Antibody Fv design against a PqqD family chaperone

The target is a lasso peptide biosynthesis PqqD family chaperone from Paenibacillaceae, possibly a single domain of it. The site spans helices, strands and adjoining loops. Nothing here is measured: structures and outcomes alike are computed predictions.

Target: MSHSLEFPNRLFTQADGNLVSDMNGEKVMLSIQSGKYYNLGEIGGRIWELIASPLSVGQITDILVNEYEVDPAECSQEVERFIQALSKEQLVRSMDALPE

Starting Fv, numbered sequentially along each chain: VH: DVQLVESGGGLVQPGGSRKLSCAASGFTFSSYSMHWVRQAPEKGLEWVAYISSKGDKKYYADTVKGRFTISRDNPKNTLFLQMTSLRSEDTAMYYCARSTRPSLFQSYTMDVWGAGTTVTVSS VL: DIQLTQSPASLAVSLGQRVTISCRASESLKGLLNYALQWYQQKPGQPPKLLIYAASNLASGVPARFSGSGSGTDFSLNIHPVEEDDIAMYFCQQSMNNRYTFGGGTKLEIK

In this first lead, heavy-chain K57 and Y108 engage target E42, while heavy-chain L104 and F105 rest on the helices. Light-chain L32 pairs its backbone with target N39, and light-chain N97 and N98 hydrogen-bond around target N24, E26 and N39.

Light-chain N97S+R99Y: likely a far poorer binder than the current lead. N97 bonds to target E26 and N39, and R99 grazes target N24. The candidate has no reliable pose, so neither change can be singled out.

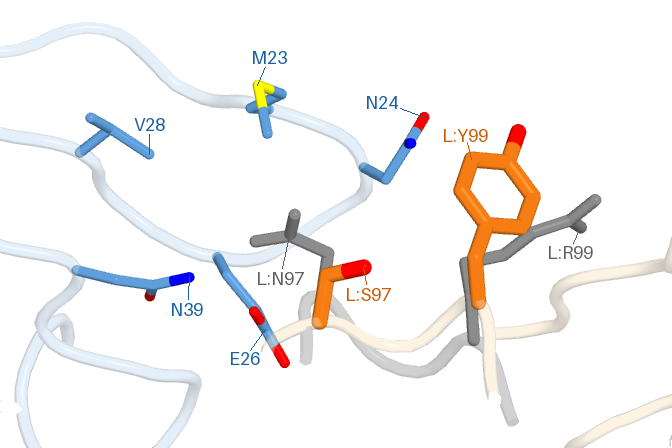
Light-chain N97S+R99Y near target N24, E26 and N39, with old side chains gray, new ones orange and target residues blue. Throughout, dashed lines are the polar contacts of just the one model drawn; the text follows the consensus of the predictions, so the two can differ.

The heavy-chain S30T + light-chain N97F candidate is predicted to bind more strongly than the current lead. F97 gives up the hydrogen bond to target N39 but packs against M23, E26 and V28, its backbone bonding to N24 and E26. Light-chain N98 loses its E26 bond, and T30 makes no lasting contact. Covering a nonpolar patch plausibly helps, though the changes are not separated. Both carry forward.

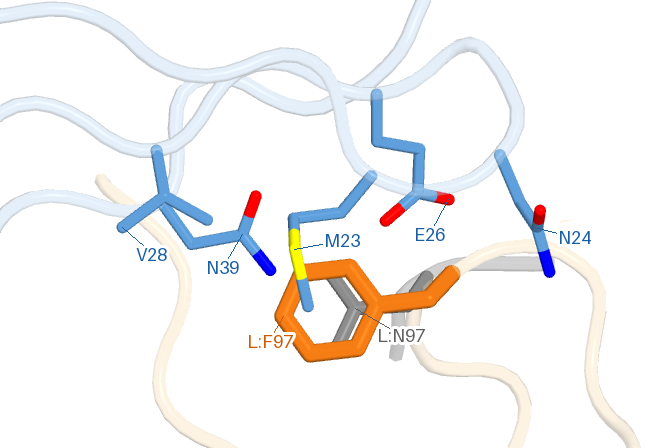
Light-chain N97F beside target M23, E26 and V28.

With heavy-chain L104N + light-chain F97I, predicted binding deteriorates sharply. L104 lies against target I43 and E78, and F97 covers M23 and V28. Shrinking both hydrophobic contacts may be too costly, but no dependable pose emerges to check this.

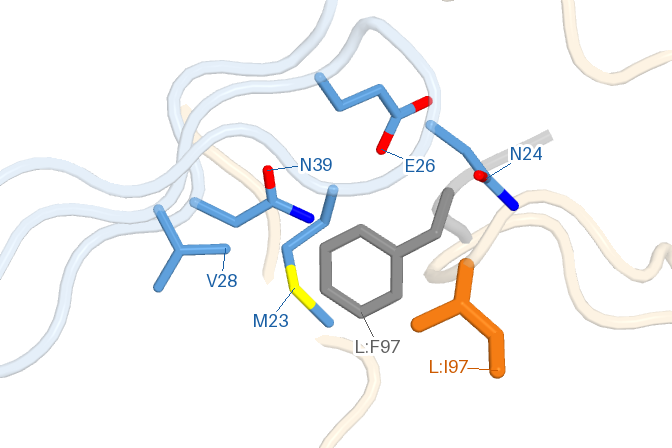
Light-chain F97I near target M23, E26 and V28, with the variant laid onto the earlier pose.

Taken on its own, heavy-chain L104K appears binding-neutral in the model. Leucine's packing on target I43 and E78 and its backbone bond to E78 dwindle to a glancing E78 contact. New contacts may compensate: heavy-chain S31 bonds to target E69, and light-chain L33 meets R81. The lead stands.

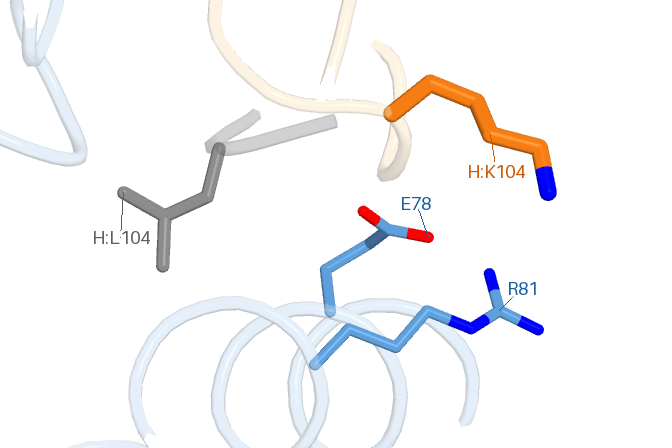
Heavy-chain L104K near target E78 and R81, with the old binder laid onto the new pose.

For heavy-chain Y59S+P102T, computed binding is weaker than that of the current lead. Y59 packs on target N24 and bonds to its backbone, whereas the short serine loses contact. Position 102 has no stable contact either way, and heavy-chain R101 gains target I43. Losing tyrosine's reach may be the cost, though replacing proline could also loosen CDR-H3.

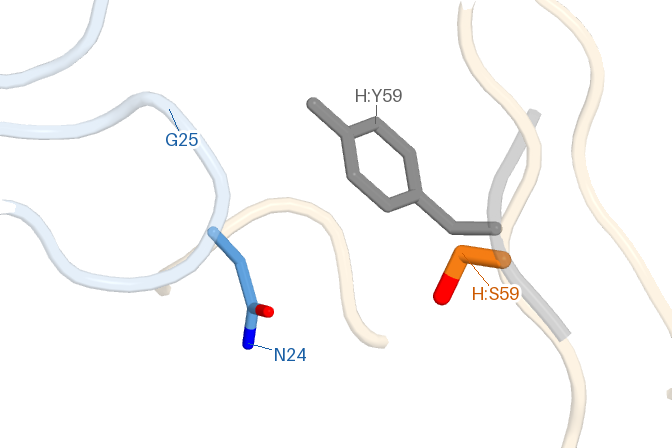
Heavy-chain Y59S beside target N24 and G25.

Heavy-chain L104Y is expected to leave the binder about as potent as the current lead. Tyrosine leaves target I43 for V70, E74 and C75, still touches E78, and bonds to the D71 backbone. Small gains and losses follow elsewhere. This looks like an even trade, and leucine stays.

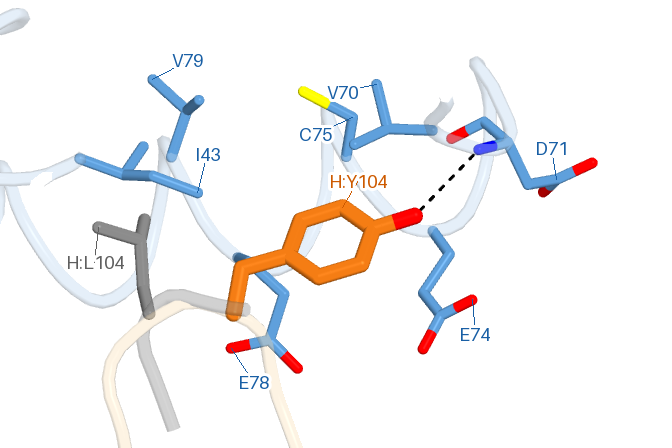
Heavy-chain L104Y among target I43, V70, D71, E74, C75 and E78.

Heavy-chain T100V+F105L: likely a better binder than the current lead. F105 by now rests only on target E78, while L105 reaches I43, E78 and F82. Heavy-chain R101 also gains I43. Leucine may fit between the helices more easily than a rigid ring, although V100, with no persistent target contact, could act through loop shape. Both carry forward.

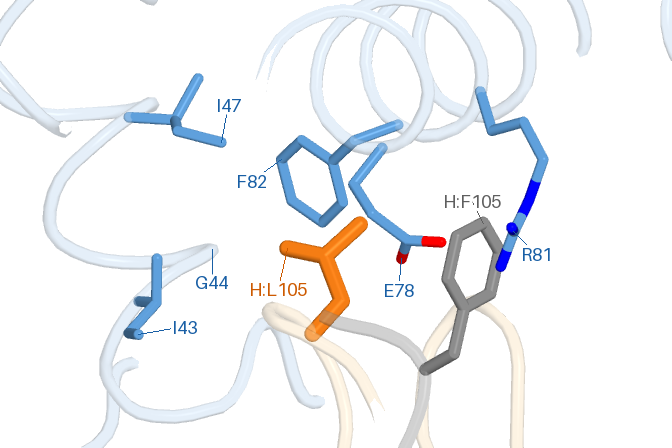
Heavy-chain F105L near target I43, E78 and F82.

The light-chain G31R candidate is predicted to bind more strongly than the current lead. Glycine only brushes target N39; arginine packs against it and forms a salt bridge with E26, a likely source of the gain. Heavy-chain L104 trades target C75 for F82 and a backbone bond to E78, while heavy-chain R101 loses its E42 salt bridge and I43 contact. R31 joins the lead.

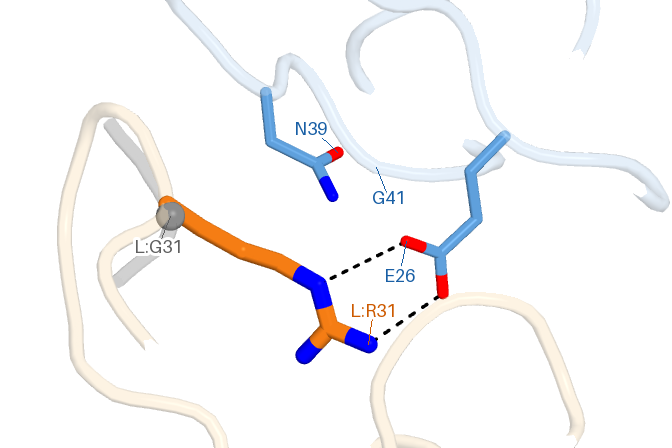
Light-chain G31R beside target E26, N39 and G41.

With heavy-chain S103T + light-chain L32Y, modelled binding deteriorates. T103 firms up a marginal contact with target E78. Y32 keeps leucine's contacts with Y38, L40, F82, A85 and L86 and its N39 backbone pairing, adding a bond to the A85 backbone. Light-chain M96, however, loses target N39. The ring may crowd this pocket, but the pair leaves the cause open.

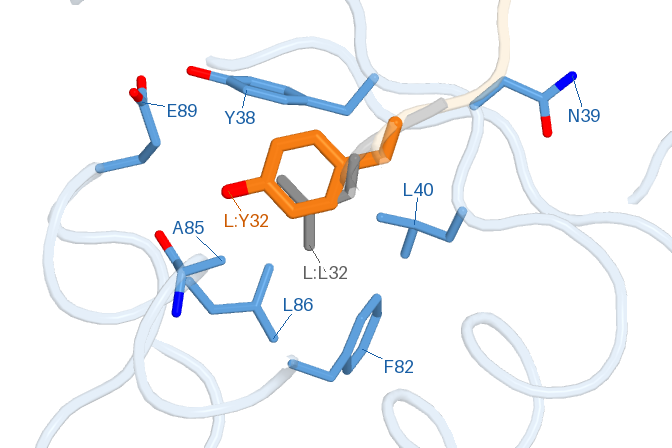
Light-chain L32Y among target Y38, L40, F82, A85 and L86.

Taken together, heavy-chain R101H+L104Y appear binding-neutral in the prediction. H101 exchanges a bond to the target E69 backbone for packing on V70. Y104 keeps I43, E78 and F82 but drops I47 and the E78 backbone bond, while heavy-chain Y108 gains a bond to the E42 backbone. These shifts seem to cancel, and neither change is kept.

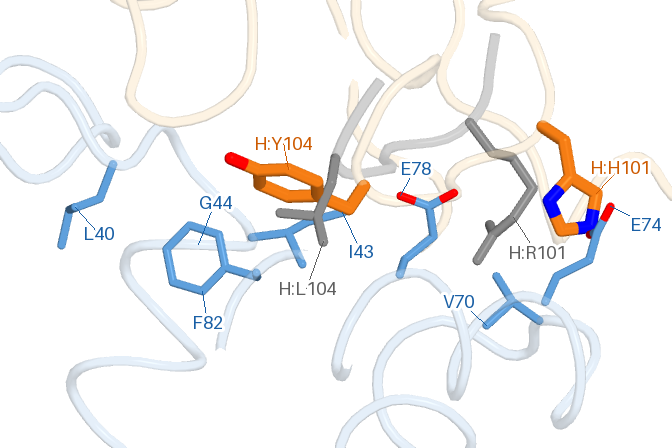
Heavy-chain R101H+L104Y near target I43, V70, E78 and F82.

For heavy-chain S31N+R101L, computed binding is on par with that of the current lead. Both new residues pack on target E69, replacing serine's light touch and arginine's backbone-directed bond. Heavy-chain P102 gains target Y68 as light-chain L32 loses Y38. Arginine seems dispensable at 101, but the lead is unchanged.

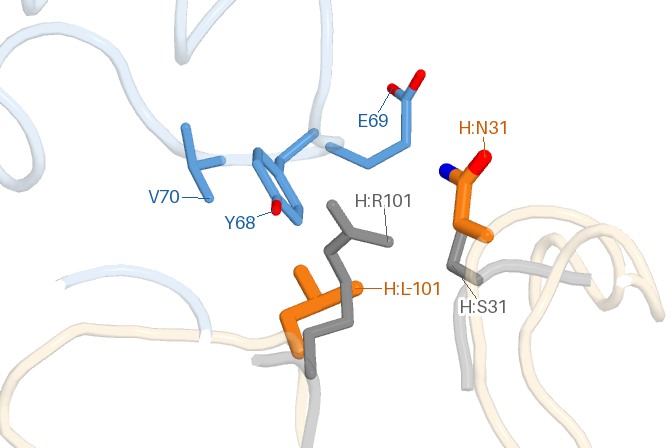
Heavy-chain S31N+R101L beside target Y68, E69 and V70.

Light-chain L32Y alone is expected to make the binder less potent than the current lead. Tyrosine retains leucine's contacts, reaches target E89 and bonds to the A85 and L86 backbones. Yet heavy-chain L104 loses target F82, and light-chain M96 again loses N39. The extra bulk probably displaces neighbouring loops, outweighing the added bonds.

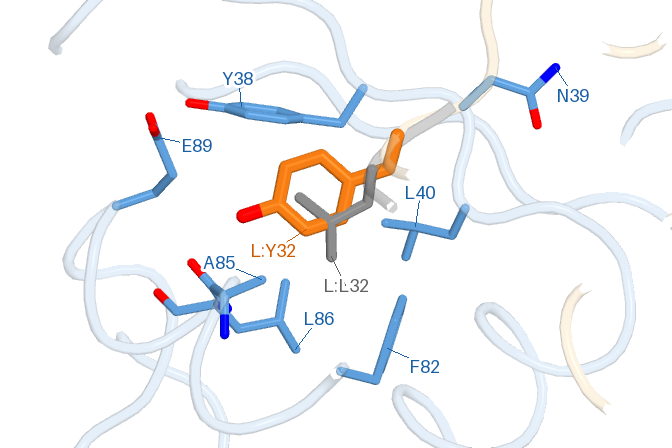
Light-chain L32Y among target F82, A85, L86 and E89.

Heavy-chain Y108R + light-chain R31Y: likely on par with the current lead. At target E42, R108 turns a hydrogen bond into a salt bridge. At target E26, Y31 does the reverse, while packing on E26, N39 and G41. Each carboxylate keeps a partner, which may explain the tie. Neither change carries forward.

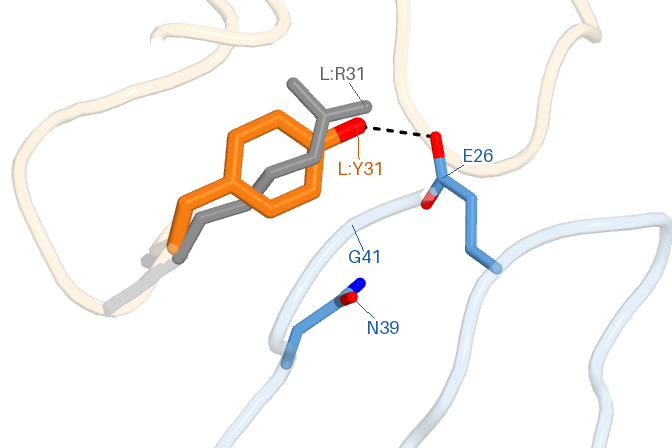
Light-chain R31Y beside target E26, N39 and G41.

The heavy-chain L105A + light-chain L32S candidate is predicted to bind far less strongly than the current lead. L105, now resting on target R81, becomes an alanine that scarcely reaches E78. S32 preserves the N39 backbone pairing and the F82 contact but loses Y38, L40, A85 and L86. Emptying that hydrophobic pocket is a plausible cause, though the alanine may share responsibility.

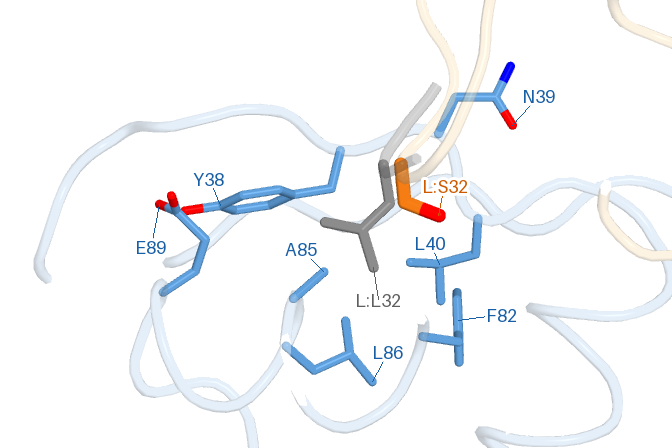
Light-chain L32S among target Y38, L40, F82, A85 and L86.

With light-chain L33Q, predicted binding is essentially unchanged. Glutamine packs on target R81 and F82 as leucine does, adding a bond to the R81 backbone. Heavy-chain R101 regains target E42 and I43, but heavy-chain L104 slips from E78 and F82 toward Y68, and light-chain L32 loses Y38. The exchange appears balanced, and L33 stays.

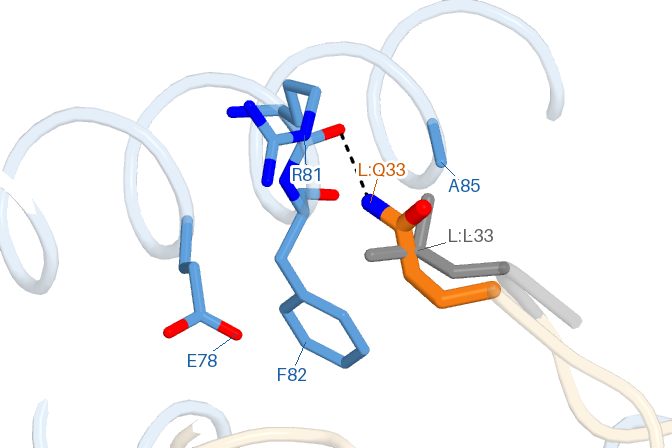
Light-chain L33Q beside target R81 and F82.

The best design carries heavy-chain S30T+T100V+F105L and light-chain G31R+N97F. It has a confidently modelled interface and is predicted to bind far better than the start.

Final Fv: VH: DVQLVESGGGLVQPGGSRKLSCAASGFTFTSYSMHWVRQAPEKGLEWVAYISSKGDKKYYADTVKGRFTISRDNPKNTLFLQMTSLRSEDTAMYYCARSVRPSLLQSYTMDVWGAGTTVTVSS VL: DIQLTQSPASLAVSLGQRVTISCRASESLKRLLNYALQWYQQKPGQPPKLLIYAASNLASGVPARFSGSGSGTDFSLNIHPVEEDDIAMYFCQQSMFNRYTFGGGTKLEIK

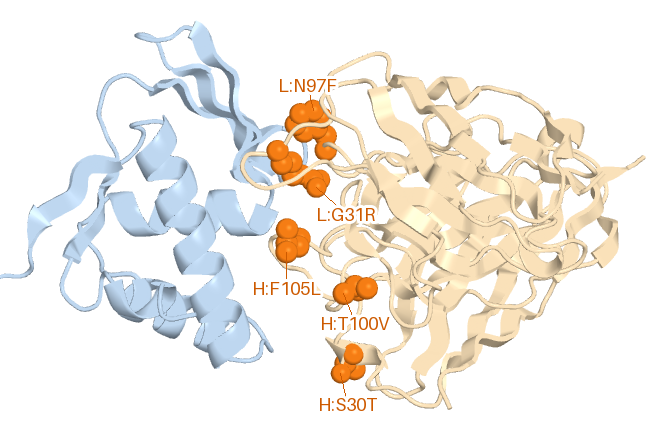
The final complex, target pale blue and binder pale orange, with side chains that differ from the start as orange spheres.

For this target, the predictions favor leucine at light-chain 32, filling the pocket of target Y38, L40, F82, A85 and L86 while its backbone pairs with N39. They favor light-chain R31 against target E26, and designs with light-chain F97 over target M23 and V28 and heavy-chain L105 against the helices, though those two arrive with companion changes. Heavy-chain K57 and Y108 supply a positive charge and a hydrogen bond for target E42, and heavy-chain Y59 reaches target N24.

Heavy-chain 104 tolerates leucine, lysine or tyrosine, and heavy-chain 101 and light-chain 33 also look permissive. The predictions argue against tyrosine at light-chain 32, despite its extra hydrogen bonds. With less certainty, since the changes come in pairs, they also argue against smaller side chains at light-chain 32 and 97 or heavy-chain 59 and 105.